# Mutating a minibinder against a LuxR-type helix-turn-helix protein

Our target is an HTH luxR-type domain-containing protein from Betaproteobacteria: MQRGPDPFSSREREILNLLAAGMSDKQVARALGISDQTARKHRTHLLGKTASPNLCALLHTAVLSGWLNVPFPVAKPGSP

We start from this 82-residue minibinder: MSEEKRERLIRFAESITESLILLKETLEILSGGRMSREEIIEQLYKWFRAGWNEIREEIEDEEDRKELEEIFEKMFRERVLQ

Folding the sequences together gives this model.
């Protein structure tokens, strides 16, 4: 599967990755040094950009489109 | 909260639940068996909590929040986790 161009700026990709990790707006705000309100506006903007009705729909689109690596623990101590 | 708002939020929770079902299927395929069922559920719960955070901010009353959270958690357990 060829990775299509994602529609996101560097800042938007950073926010998308934090949301994909399960962070709330408050946690995103702390991680980026911005207000809770600004973090919420970024999330809402990403939803609008992808025509997603909710965050989980955005995440599903992002995973299918190859915009995100699947965030799961693949390596354990001693893994080959 | 009004009955109209409550119904809208329940429909929103249902929409999130449908997306989580799709995410579960997608994780199962993309992991290629490298994620255990427990690991998949753990990731889905994180996304479920993120979706709930989106809803809870629209609810001011704590009793209403608890009620809606229970409804949404039931959807998650019954429709996503099986």
């Amino acid at each position: 599967m060829q990775r299509g161009p994602d529609p996101f700026s560097s800042r938007e990709r950073e926010i998308l990755n934090l949301l994909a990790a399960g962070m709330s707006d408050k946690q995103v705000a702390r991680a980026l040094g911005i207000s809770d309100q600004t973090a919420r506006k970024h999330r809402t903007h990403l939803l609008g950009k992808t025509a997603s009705p909710n965050l989980c729909a955005l995440l599903h689109t992002a995973v299918l489109s190859g915009w995100l690596n699947v965030p799961f623990p693949v390596a354990k101590p001693g893994s080959p | 909260m009004s009955e109209e708002k409550r119904e809208r939020l329940i429909r929103f929770a249902e929409s999130i639940t449908e997306s989580l079902i799709l995410l579960k299927e997608t994780l199962e395929i993309l992991s290629g068996g490298r994620m255990s069922r427990e690991e998949i559920i753990e990731q889905l719960y994180k996304w479920f909590r993120a979706g709930w955070n989106e809803i809870r901010e629209e609810i001011e009353d704590e009793e209403d929040r608890k009620e809606l959270e229970e409804i949404f958690e039931k959807m998650f357990r019954e429709r996503v986790l099986q």

The site centers on target residues N54 through L64. The binder's first helix lies along this stretch, while its second reaches target A20, R43, L55 and L59. Every structure and binding effect here is a computed prediction, with no measurement behind it.

Each candidate is made from the best design so far, the incumbent, and judged against it.

## F12S/K46W/A50M

Our first candidate, F12S/K46W/A50M, ranks lower than the start. The new tryptophan reaches target P77, and the methionine meets target L55, C56 and L59, but serine gives up the phenylalanine's contact with target N54. With three mutations together, we cannot assign the blame.

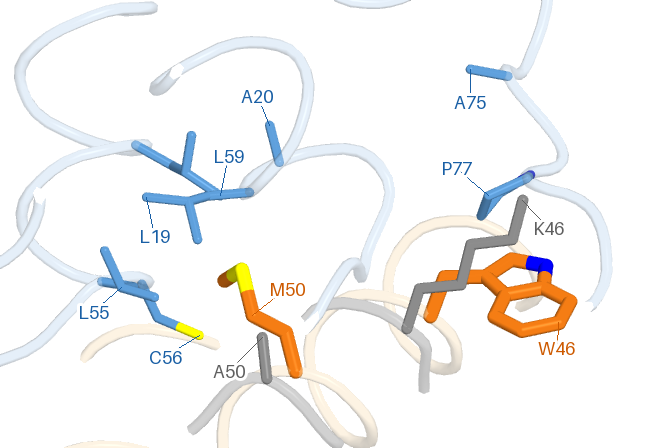
A50M and K46W (old side chains gray, new orange), with target L55, C56, L59 and P77 in blue. Only one of the repeated predictions is pictured each time, with dashes for its possible hydrogen bonds; the text counts only contacts that most of the models share.

## W47F

W47F is predicted to be beneficial and gives us a new incumbent. Tryptophan donates a hydrogen bond to the backbone of target A20 and touches L59. Phenylalanine forfeits that bond but rests against both residues, while binder L30, K46 and R49 gain contacts. Perhaps the smaller ring lets the helices settle more snugly.

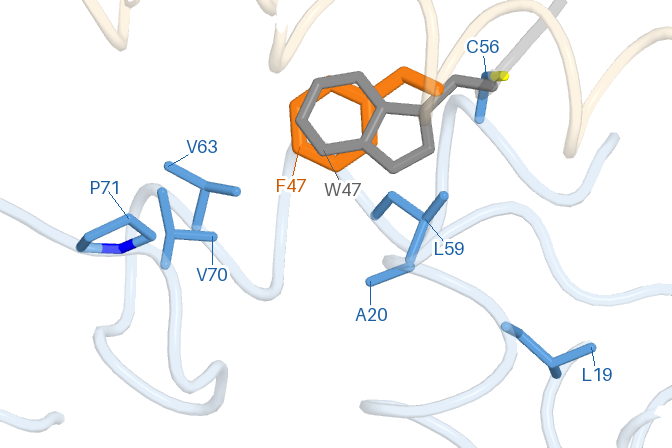
W47F with target A20, L59 and V63.

## I16M/L23T/R49Q

I16M/L23T/R49Q ranks higher, and we carry all three mutations forward. Methionine keeps isoleucine's contacts with target N54 and C56. Threonine only grazes target H60, where leucine also reaches C56, L59 and V63, and glutamine loosens the contact with target G22. Binder N53 and E54 lose interactions too, so the contacts do not explain this gain.

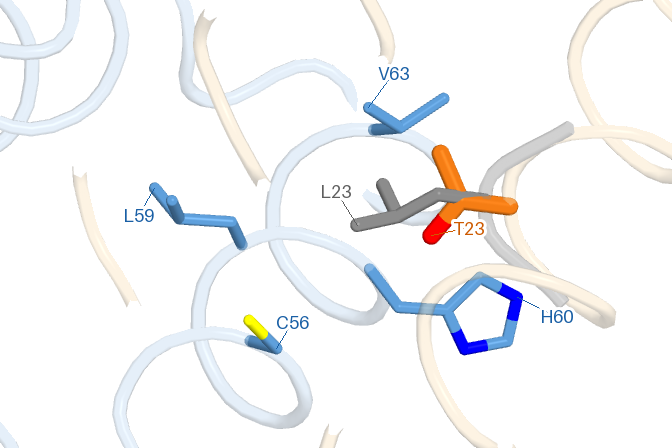
L23T with target C56, L59, H60 and V63.

## M16S/S19L/Q49V/N53T

M16S/S19L/Q49V/N53T ranks far lower, and the binder can no longer be placed reliably. In the incumbent, binder S19 sits against target C56 and A57, with binder M16 covering target N54 and C56. Crowding one spot while uncovering its neighbor is a plausible cause.

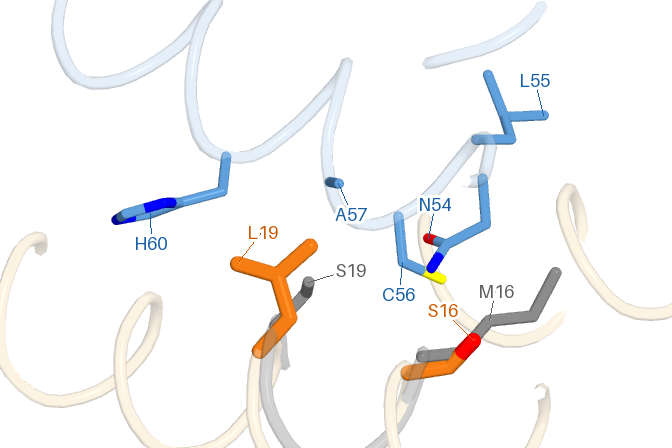
S19L and M16S laid onto the incumbent's pose, with target N54, C56 and A57.

## S19N/T23L/M35L/A50G

S19N/T23L/M35L/A50G is predicted to be strongly deleterious. Asparagine still meets target C56 and A57, and binder L23 recovers target C56 and L59. However, binder L35 loses target P73, glycine hardly reaches target L55, and binder E54 loses its salt bridge to target R43. Any of these changes could contribute.

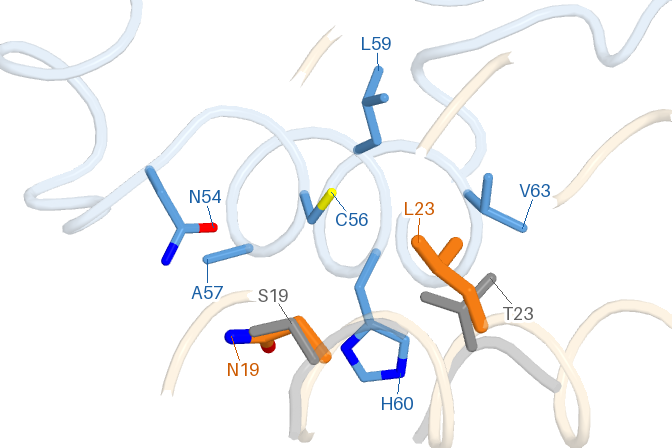
S19N and T23L with target C56, A57, L59 and H60.

## F47I

F47I ranks lower. Phenylalanine spans target A20, L59 and V63, whereas isoleucine keeps L59 and trades the others for C56. Both are hydrophobic, so the ring's reach and shape seem to matter.

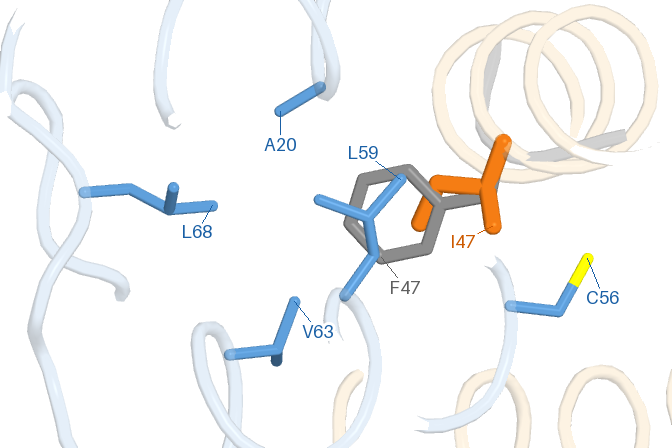
F47I with target A20, C56, L59 and V63.

## S19I

S19I on its own ranks far lower, with no dependable model of the complex. Serine fits against target C56 and A57, and we can infer that a bulky, branched side chain has too little room there.

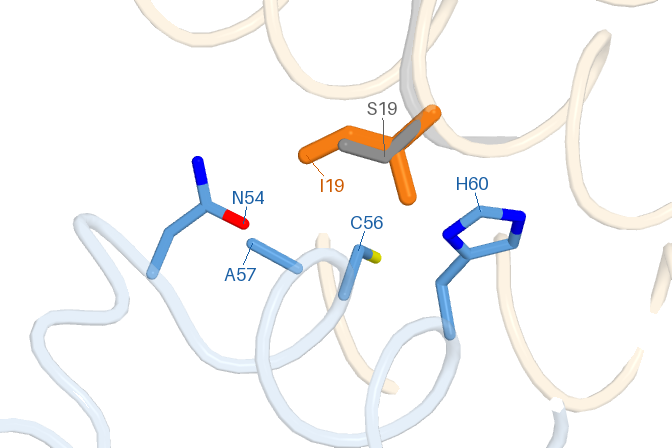
S19I with target C56 and A57.

## S15N/T23D/R34I/N53V

The prediction for S15N/T23D/R34I/N53V is strongly deleterious, and the binding arrangement becomes uncertain. In the incumbent, binder S15 hydrogen-bonds to target N54, and binder N53 to the backbone of target G22. Valine's side chain cannot make such a bond, and aspartate may bring charge too near a hydrophobic patch.

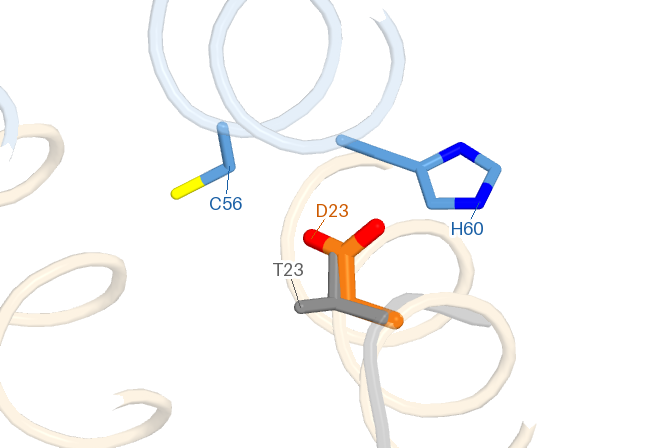
T23D laid onto the incumbent's pose, with target C56 and H60.

## S19F/L20K/S31L/Q43Y

S19F/L20K/S31L/Q43Y ranks far lower and yields no trustworthy placement. Binder S19 and L20 both touch target C56 in the incumbent. A large ring and a charge probably suit that close approach poorly, though neither is tested alone.

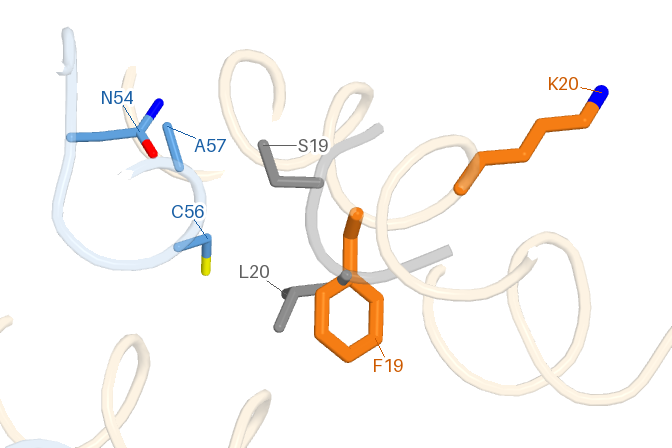
S19F and L20K with target N54, C56 and A57.

## F12L/S15D/K46I/W52I

F12L/S15D/K46I/W52I ranks higher and becomes the incumbent. Leucine keeps the contact with target N54, while aspartate loses serine's hydrogen bond to it. Binder I46 replaces lysine against target A21, perhaps a better match for that nonpolar residue, and binder position 52 makes no lasting contact either way. Elsewhere, binder L27 gains target V70, and binder E54 gains target N54. The credit belongs to the set.

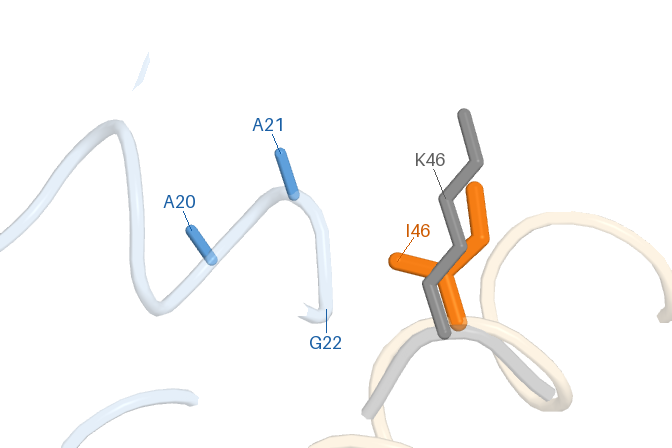
K46I with target A20, A21 and G22.

## L30V/I46W/N53L

L30V/I46W/N53L is predicted to be highly deleterious. The shorter valine loses target F72 and only brushes V63. Leucine stays against target S24 but lacks asparagine's hydrogen bond to target G22, while tryptophan retains target A21. The losses may outweigh the contacts gained elsewhere.

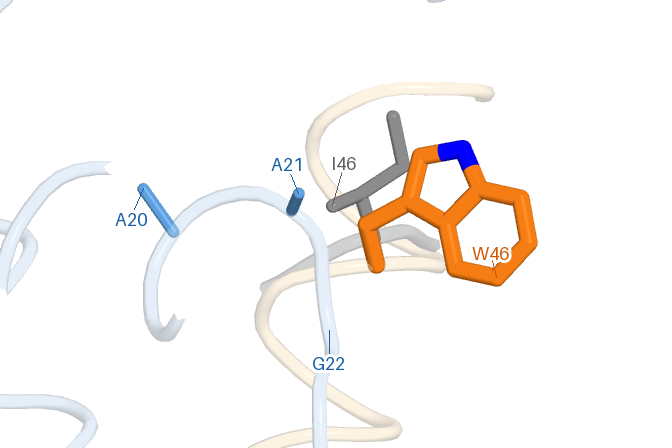
I46W with target A20, A21 and G22.

## M16V/R34K/E39A/E54R

With M16V/R34K/E39A/E54R, the design ranks far lower. Binder E54's salt bridge with target R43 gives way to two neighboring positive charges, a likely penalty. But valine also loses target N54, and binder positions 34 and 39 lose touch with target P73, so repulsion may be only part of the story.

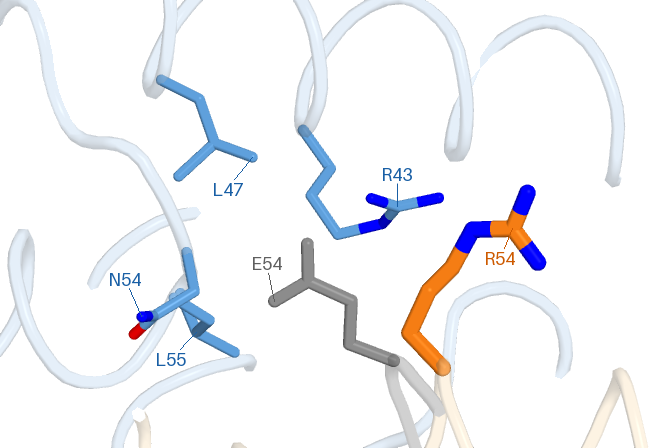
E54R with target R43, N54 and L55.

## E54H

E54H alone is predicted to be deleterious. Histidine touches target N54 and L55, but makes neither glutamate's salt bridge to target R43 nor its hydrogen bond to the L55 backbone. Binder E58 pairs with that arginine instead, apparently without making up the difference.

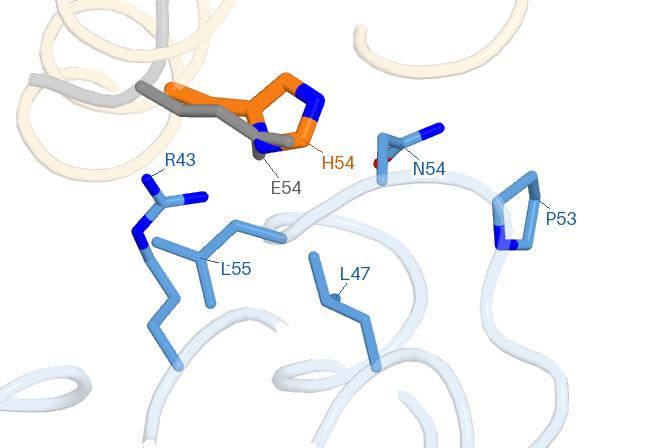
E54H with target R43, N54 and L55.

## M16T/L27Y/E54Y

M16T/L27Y/E54Y ranks far lower. Binder Y54 hydrogen-bonds to target D25, but the salt bridge and the bond to target L55 disappear. Threonine loses target N54, and binder Y27 swaps target V70 for V63 and P71. Notice that new hydrogen bonds do not guarantee a better candidate.

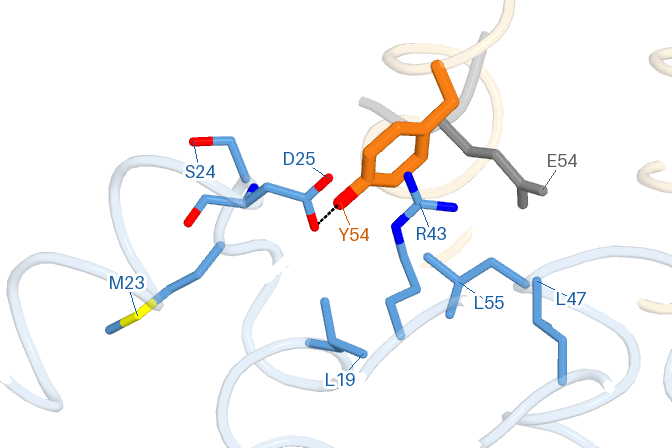
E54Y with target D25, R43 and L55.

## L20V/L27I/A50I

For L20V/L27I/A50I, the predicted effect is strongly deleterious. Binder positions 20 and 27 keep their partners, while I50 extends beyond alanine's contact with target L55 to A20, G22 and L59. Meanwhile, binder L12, M16 and F47 each lose a partner, suggesting that the added bulk shifts the helices.

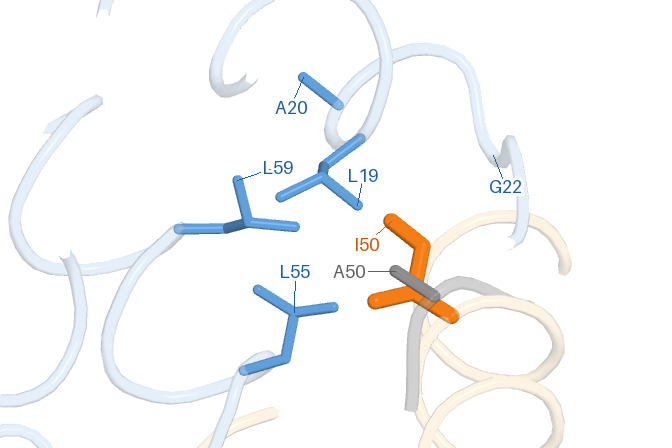
A50I with target A20, G22, L55 and L59.

## F47V

F47V ranks far lower. Like isoleucine, valine touches target C56 and L59 and loses A20 and V63. It is smaller still and fares worse, consistent with an underfilled hydrophobic pocket.

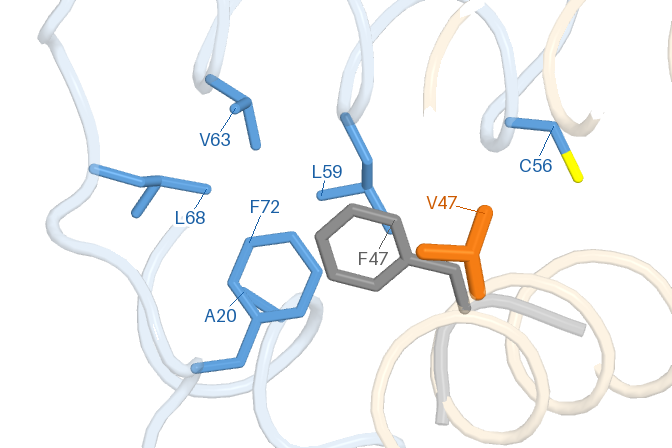
F47V with target A20, C56, L59 and V63.

## What this target wants

The best design carries F12L/S15D/I16M/L23T/K46I/W47F/R49Q/W52I. It ranks far higher than the start, and its interface is confidently predicted.

Here is its sequence: MSEEKRERLIRLAEDMTESLILTKETLEILSGGRMSREEIIEQLYIFFQAGINEIREEIEDEEDRKELEEIFEKMFRERVLQ

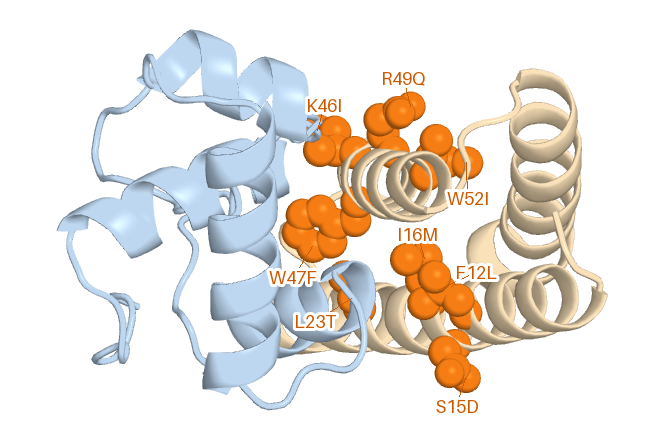
The final complex, with the target pale blue, the binder pale orange and mutated side chains as orange spheres.

Our clearest lessons come from single mutations. At binder position 47, the predictions favor phenylalanine against target A20, L59 and V63, over both the larger tryptophan and the smaller isoleucine or valine. At binder position 19, they favor a small serine beside target C56 and A57, and every candidate with something larger ranks far lower. At binder position 54, they favor glutamate, which engages both target R43 and the backbone of target L55.

The remaining advice rests on grouped mutations and is less certain. On the binder, the predictions favor alanine at 50, a hydrogen-bonding asparagine at 53, and nonpolar side chains such as M16, L20, L30 and I46 to cover target C56, V63, F72 and A21. They argue against crowding target C56, placing positive charge beside target R43, and adding bulk merely to collect more contacts.